# Refining a minibinder against a DksA/TraR zinc finger protein

The target is a zinc finger DksA/TraR C4-type domain-containing protein from Actinomycetota, or possibly one domain of it. Its binding site is mostly helical, with an acidic stretch and a small hydrophobic patch bordered by basic side chains.

Target sequence: MAKADGSALPTRKGERAWSEKDVETVRRTLEEDISELTSELAAAEQQAQALAEGFGDTSDDQAESGSFMVEREYQLGIIENSKEQLLQVQDAMKRLVSGNFGICDSCKQPIGKARLLAYPRATQCVECKRAEEAQV

Starting 90-residue minibinder: SSSERRQLRRTLSNILKNFIEYYFEVQAAGGSEEELRQARQEVINALDDAIVEFGPEITELLKEILEILKNDPEAVAAALEKLKAIIAKL

Computed backbone of the complex, before any changes:
């Protein structure tokens, strides 16, 4: 079966076929994203923990406690967002390995090599993404 | 948000690395006019996708780069420099 060798990956009309170099580029991009997101997550978790420890050693300064709480809420938001992005990137890696990479979840047409080289975690083609956002 | 800005920076950096470097590799290898046109079109497609993905915050700047690329076949170096400047500000 196609095991991320590129020749079986879908393209849009007019795109050059996926080469092994293209597939390696996607893999490397995803690996860099995982590393960076893991570091961001670890830093945000450390900051949230430090703020919680300052809050837990609390004096009677309620204004200071409120500031720590707001700042901690901000860090928890970063943690949630980073975890969500990490799941998306890991999902993209799984698709690449399994050979399910490059097909739009919505319309089942090719997402596009250009889009995937720039944004490997994409699960929708640009047309479906636009349609979804136009419903605002 | 700073998370969305980081993601945008990564996406634009990927475009620069994967498509701009490819364009110049084709040019250095003596690629045909059709091969160069194809490589330039891939840059255009990737930037259009970035506009859809990231919305209005970067739209005006990427539109300028797109207009340059669509109207001037020799403009890839100028588009590259503008893209680098946008990335540096993110």
């Amino acid at each position: 079966m196609a095991k991320a060798d590129g020749s079986a990956l879908p393209t849009r009309k007019g795109e050059r076929a996926w080469s092994e170099k293209d597939v390696e580029t996607v893999r490397r991009t995803l690996e860099e994203d995982i590393s960076e997101l893991t570091s961001e997550l670890a830093a945000a978790e450390q900051q949230a923990q430090a703020l919680a420890e300052g809050f837990g050693d609390t004096s009677d300064d309620q204004a200071e406690s409120g500031s720590f709480m707001v700042e901690r809420e901000y860090q928890l938001g970063i943690i949630e967002n980073s975890k969500e992005q990490l799941l998306q990137v890991q999902d993209a890696m799984k698709r690449l390995v399994s050979g399910n990479f490059g097909i739009c979840d919505s319309c089942k047409q090719p997402i596009g090599k250009a889009r995937l080289l720039a944004y490997p975690r994409a699960t929708q083609c640009v047309e479906c993404k636009r349609a979804e956002e136009a419903q605002v | 948000s700073s998370s969305e800005r980081r993601q945008l920076r990564r996406t634009l950096s990927n475009i620069l690395k994967n498509f701009i470097e490819y364009y110049f590799e084709v040019q250095a290898a003596g690629g045909s006019e059709e091969e160069l046109r194809q490589a330039r079109q891939e840059v255009i497609n990737a930037l259009d996708d970035a506009i859809v993905e990231f919305g209005p915050e970067i739209t005006e700047l990427l539109k300028e780069i797109l207009e340059i690329l669509k109207n001037d076949p020799e403009a890839v170096a100028a588009a590259l420099e503008k893209l680098k400047a946008i990335i540096a500000k993110l």

The binder's first helix reaches the target's acidic Glu32, Asp33, Glu36 and Glu40 and its nonpolar Ala114, Leu117 and Ala118. The second helix meets target Arg115, Tyr119, Val126, Lys129 and Arg130.

All structures and binding outcomes here are computed, not measured. Each design modifies the incumbent, the best design so far, and is compared with it.

## D49Y

D49Y, in the second helix, is predicted to be tolerated, without displacing the incumbent. The tyrosine keeps the aspartate's contacts with target Arg115 and Val126 and adds Ala114. Binder Glu53 loses its hydrogen bond to target Tyr119, so gain and loss may cancel.

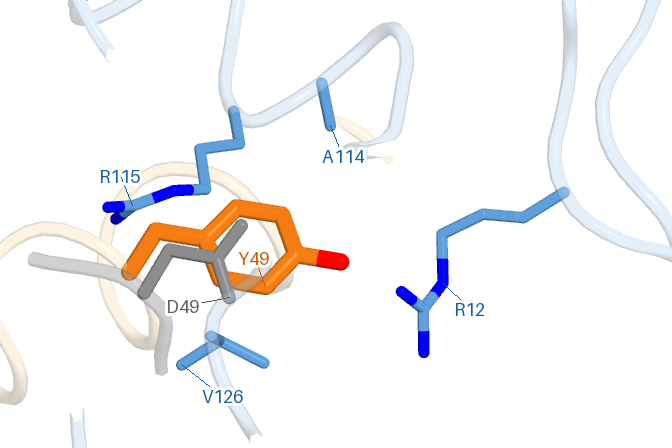
D49Y, with the old side chain gray, the new one orange, and target residues including Ala114, Arg115 and Val126 blue. Dashes in these pictures mark polar contacts in a single prediction; the text goes by what most predictions agree on, which may be fewer bonds.

## A46Y

A46Y gives a poorer predicted binder. This second-helix alanine only grazes target Ala114, and the tyrosine variant cannot be placed reliably. There may be too little room for a ring.

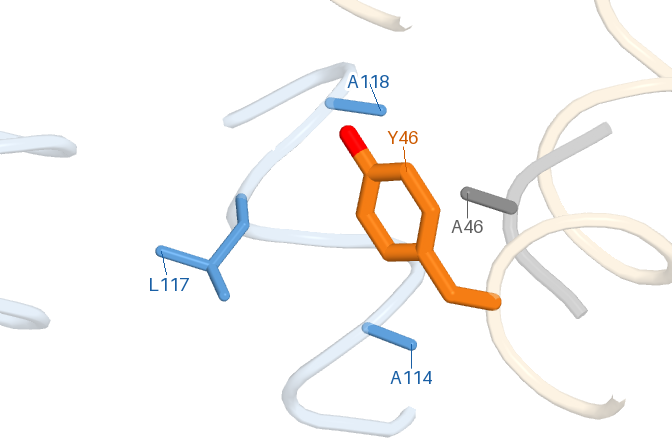
A46Y beside target Ala114, Leu117 and Ala118.

## D49T

D49T is strongly favored by the calculation and is carried forward. The aspartate rested against target Arg115 and Val126, whereas threonine hydrogen-bonds to Arg115 and lies against both it and Tyr119. A compact side chain offering a hydroxyl and a methyl group seems to suit this mixed surface.

Binder Asp48 also gains a salt bridge to target Arg130. The gains apparently outweigh lost links from binder Asn18, Glu25 and Glu53: respectively, a hydrogen bond to the target's Leu117 backbone, a salt bridge to its Lys21 and a hydrogen bond to its Tyr119.

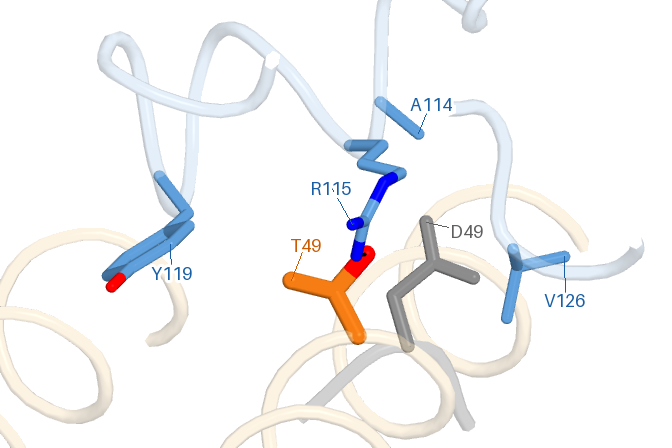
D49T among target Ala114, Arg115, Tyr119 and Val126.

## Q7A, V52A and E53R

Together, Q7A, V52A and E53R are predicted to be highly damaging, leaving no dependable pose. In the incumbent, binder Gln7 hydrogen-bonds to target Gln85 and Tyr119, binder Val52 contacts target Val126, Lys129 and Arg130, and binder Glu53 pairs with target Arg115. The alanines shorten contacting side chains, and arginine probably meets repulsion, but their effects cannot be separated.

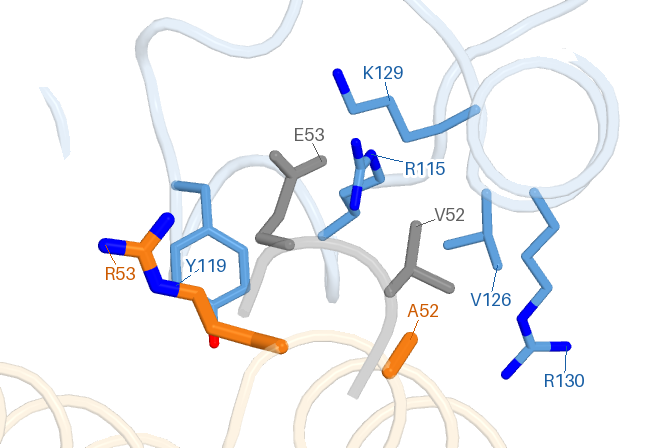
V52A and E53R with target Arg115, Tyr119, Val126, Lys129 and Arg130.

## Y22F

Y22F is computed to be neutral, so the incumbent stays. This first-helix ring still lies against target Arg16 but no longer hydrogen-bonds to it, suggesting that the hydroxyl contributes little.

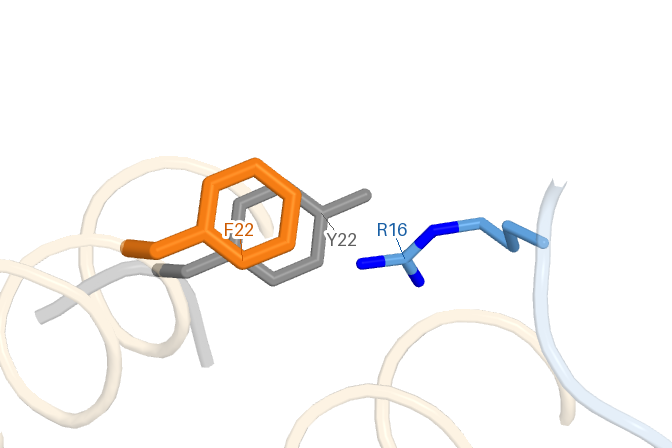
Y22F next to target Arg16.

## I15V, A46E and E53K

Combining I15V, A46E and E53K is expected to hurt badly, and no reliable pose emerges. The changes trim binder Ile15 where it meets target Ala118, put a charge near target Ala114 and Ala118, and reverse the charge facing target Arg115. Any of these could contribute.

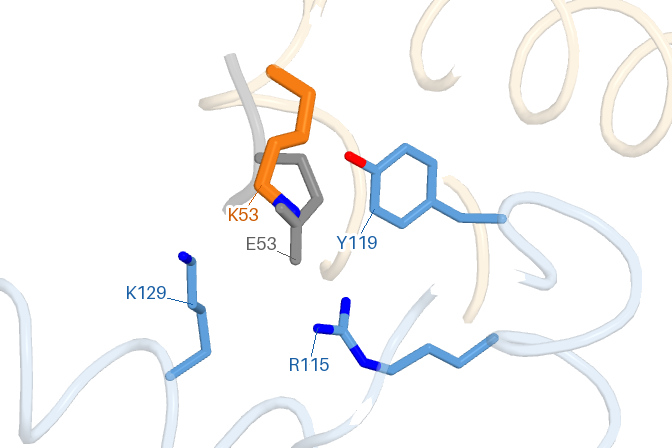
E53K laid onto the incumbent's pose, near target Arg115, Tyr119 and Lys129.

## E53P

E53P alone makes a far poorer predicted binder, whose placement is uncertain. Proline cannot reproduce the glutamate's salt bridge to target Arg115 and may lose its contact with Tyr119. Lacking a backbone amide hydrogen, it may also distort the second helix.

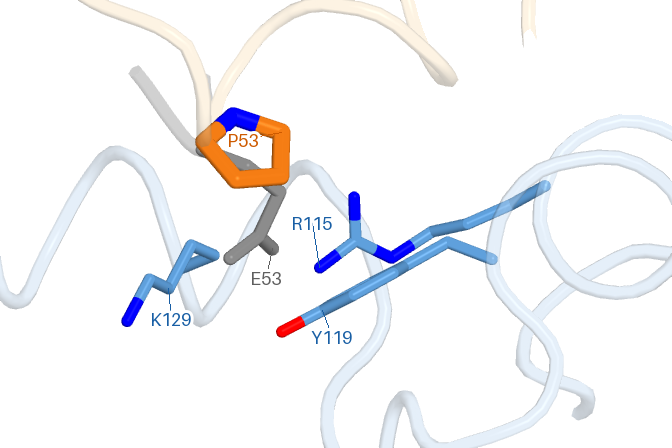
E53P with target Arg115, Tyr119 and Lys129.

## R6K

R6K is predicted to be tolerated but is not kept. The first-helix arginine forms a salt bridge with target Glu40, while lysine merely brushes Glu36. Binder Gln38 also loses its hydrogen bond to the backbone of target Gly14. Both interactions appear dispensable here.

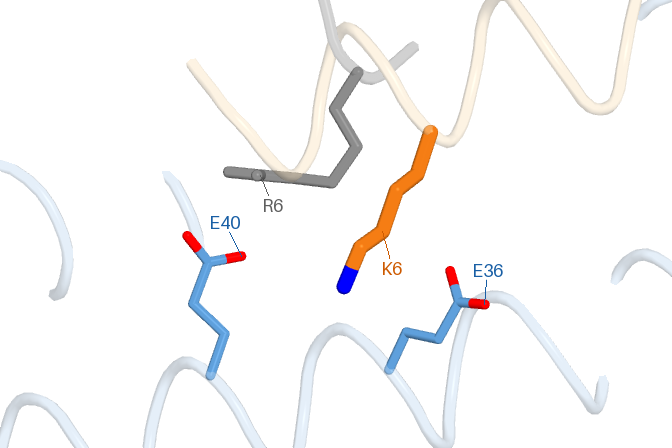
R6K near target Glu36 and Glu40.

## D48Y

The calculation disfavors D48Y. The second-helix salt bridge to target Arg130 gives way to a glancing contact, and binder Gln7 loses its hydrogen bond to target Tyr119. A neutral ring seems a poor substitute for a complementary charge.

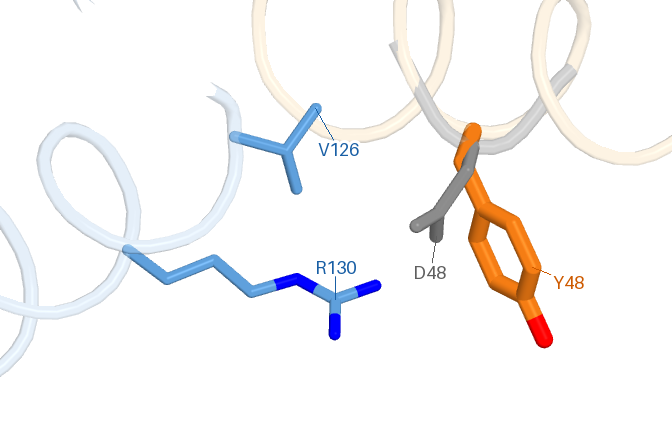
D48Y beside target Val126 and Arg130.

## F19L

F19L is predicted to be advantageous, and this design becomes the incumbent. Like phenylalanine, leucine sits against target Ala114 and Leu117, so its own contacts do not explain the gain.

The smaller side chain may let the first helix settle differently. Binder Asn18 now touches target Thr25 and hydrogen-bonds to Thr29, and binder Arg6 leans on target Glu40. Hydrogen bonds from binder Ser3, Gln7 and Gln38 to target Asn81, Gln85 and Gly14, respectively, disappear.

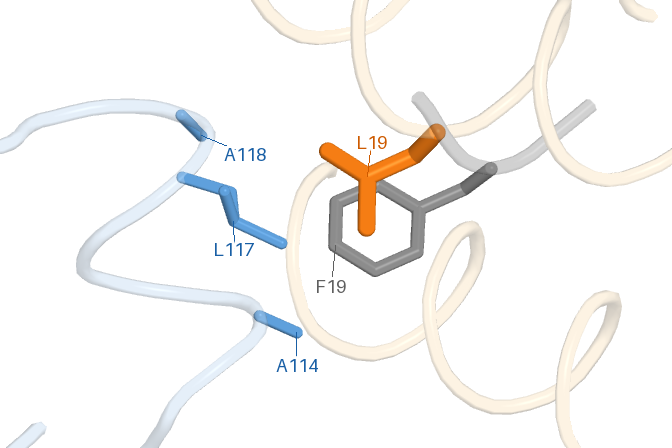
F19L with target Ala114, Leu117 and Ala118.

## A46I

A46I is computed to be very unfavorable and yields no trustworthy pose. The alanine lightly touches target Ala114 and Ala118. Isoleucine matches their nonpolar character, so bulk is the likelier problem, as with tyrosine earlier.

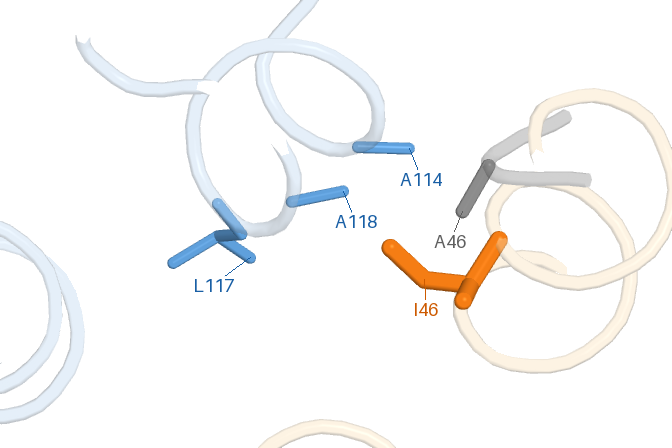
A46I beside target Ala114, Leu117 and Ala118.

## F54I

F54I is expected to hurt. The second-helix phenylalanine skims target Tyr119, whereas isoleucine makes no lasting target contact. Binder Gln7 and Leu19 also lose their packing against target Gln85 and Ala114, respectively. The ring's reach may help seat the binder.

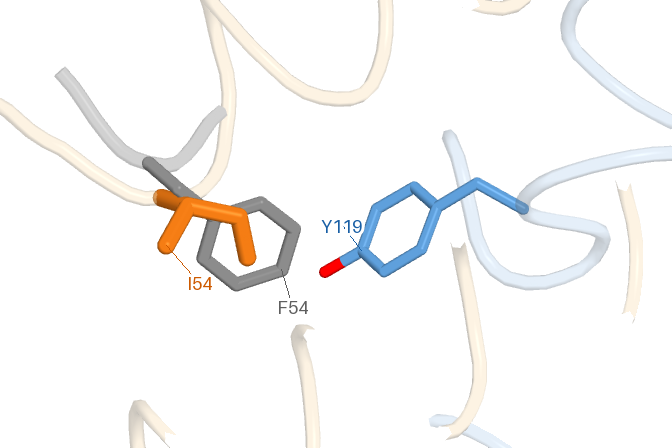
F54I near target Tyr119.

## E4D, Y22H and F54Y

The design with E4D, Y22H and F54Y is a better predicted binder, and all three changes are carried forward. Binder Asp4 grazes target Gln85, where glutamate had no steady contact. Binder His22 keeps the packing against target Arg16 and adds a hydrogen bond that the incumbent's tyrosine lacks. Binder Tyr54 rests more fully on target Tyr119 than phenylalanine did.

The pose also shifts. Binder Gln7 replaces Ser3 in hydrogen-bonding to target Gln85, binder Arg10 settles against target Thr29 and Glu32, and binder Arg6 leaves target Glu40. No single change can take the credit.

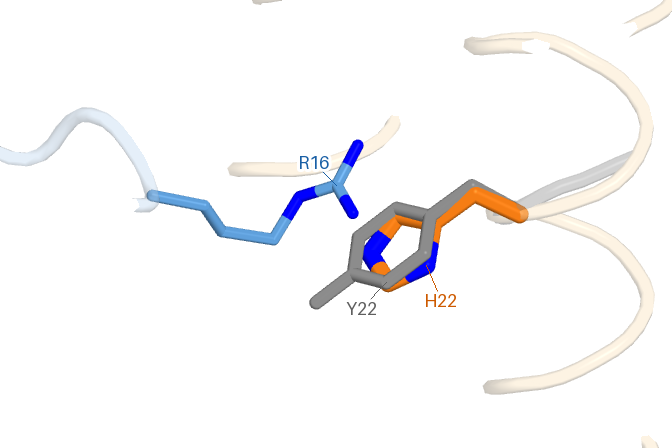
Y22H beside target Arg16, with the old binder laid onto the new pose.

## T11P, E42A and E53M

T11P, E42A and E53M together are strongly disfavored by the calculation, with no convincing pose. Binder Thr11 had hydrogen-bonded to the backbone of target Ala118, and proline may disrupt the first helix as well as that bond. The other changes remove the charges pairing binder Glu42 with target Arg16 and binder Glu53 with target Arg115 and Lys129. Each one's share is unknown.

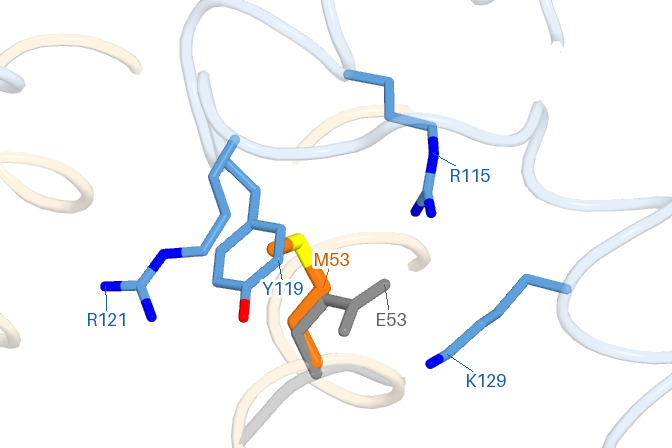
E53M laid onto the incumbent's pose, with target Arg115, Tyr119, Arg121 and Lys129.

## R6H, I15V and E21D

A much poorer predicted binder results from R6H, I15V and E21D, all in the first helix. Histidine reduces a salt bridge with target Glu36 to a faint contact. Valine trades a light touch on target Ala118 for packing against Leu117, and aspartate loses a marginal contact with target Lys21.

In the shifted pose, binder Gln7 switches its hydrogen bond from target Gln85 to Asp33, and binder Thr11 loses its bond to target Ala118. This rearrangement may matter, but no individual change is isolated.

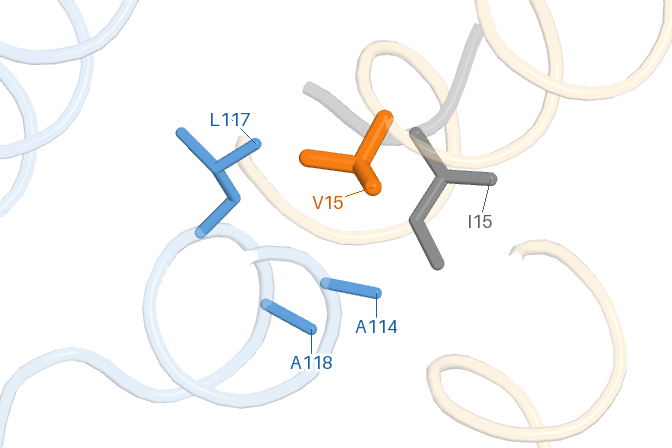
I15V with target Ala114, Leu117 and Ala118.

## E53V

On its own, E53V is predicted to be severely damaging, leaving the pose unresolved. Valine cannot replace the glutamate's salt bridges to target Arg115 and Lys129, and it is less suited to a helix. Loss of the negative charge is a plausible explanation for every replacement tried here.

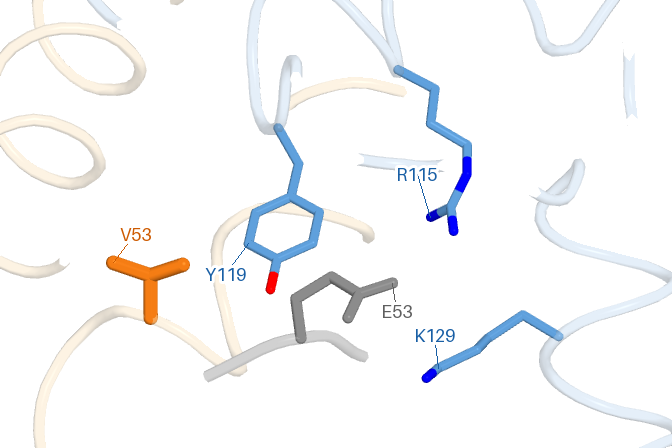
E53V laid onto the incumbent's pose, near target Arg115, Tyr119 and Lys129.

## The resulting design: E4D, F19L, Y22H, D49T and F54Y

The best design carries these five changes. It is a far better predicted binder than the start, with a confidently modelled interface.

Final sequence: SSSDRRQLRRTLSNILKNLIEHYFEVQAAGGSEEELRQARQEVINALDTAIVEYGPEITELLKEILEILKNDPEAVAAALEKLKAIIAKL

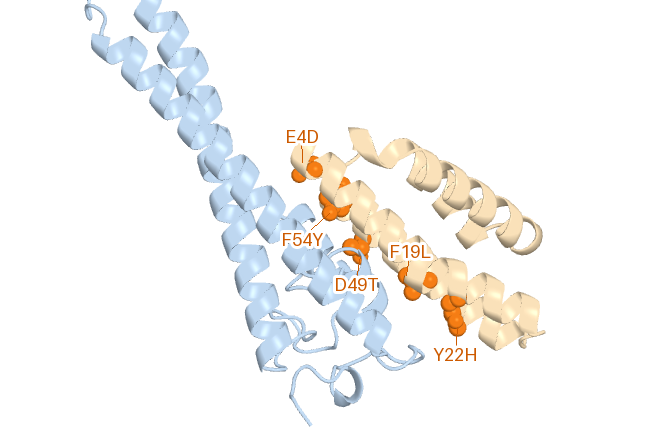
The final complex, with the target pale blue, the binder pale orange and side chains that differ from the start as orange spheres.

## What this target wants from a binder

On the binder's second helix, the predictions favor threonine at 49, against target Arg115 and Tyr119, with acids nearby: Glu53 facing target Arg115 and Lys129, and Asp48 facing target Arg130. They also prefer a small alanine at binder position 46 and an aromatic ring at 54.

On the first helix, they favor leucine over phenylalanine at 19, against target Ala114 and Leu117. Binder position 22 accepts several rings beside target Arg16, and position 6 tolerates arginine or lysine. In the final model, binder Arg10 pairs with the acidic stretch, while binder Thr11 and Asn18 supply hydrogen bonds, though none of these is tested alone.

The predictions argue against enlarging binder Ala46, giving up the acids at 48 or 53, or swapping the ring at 54 for isoleucine. Proline in either interface helix is probably best avoided too.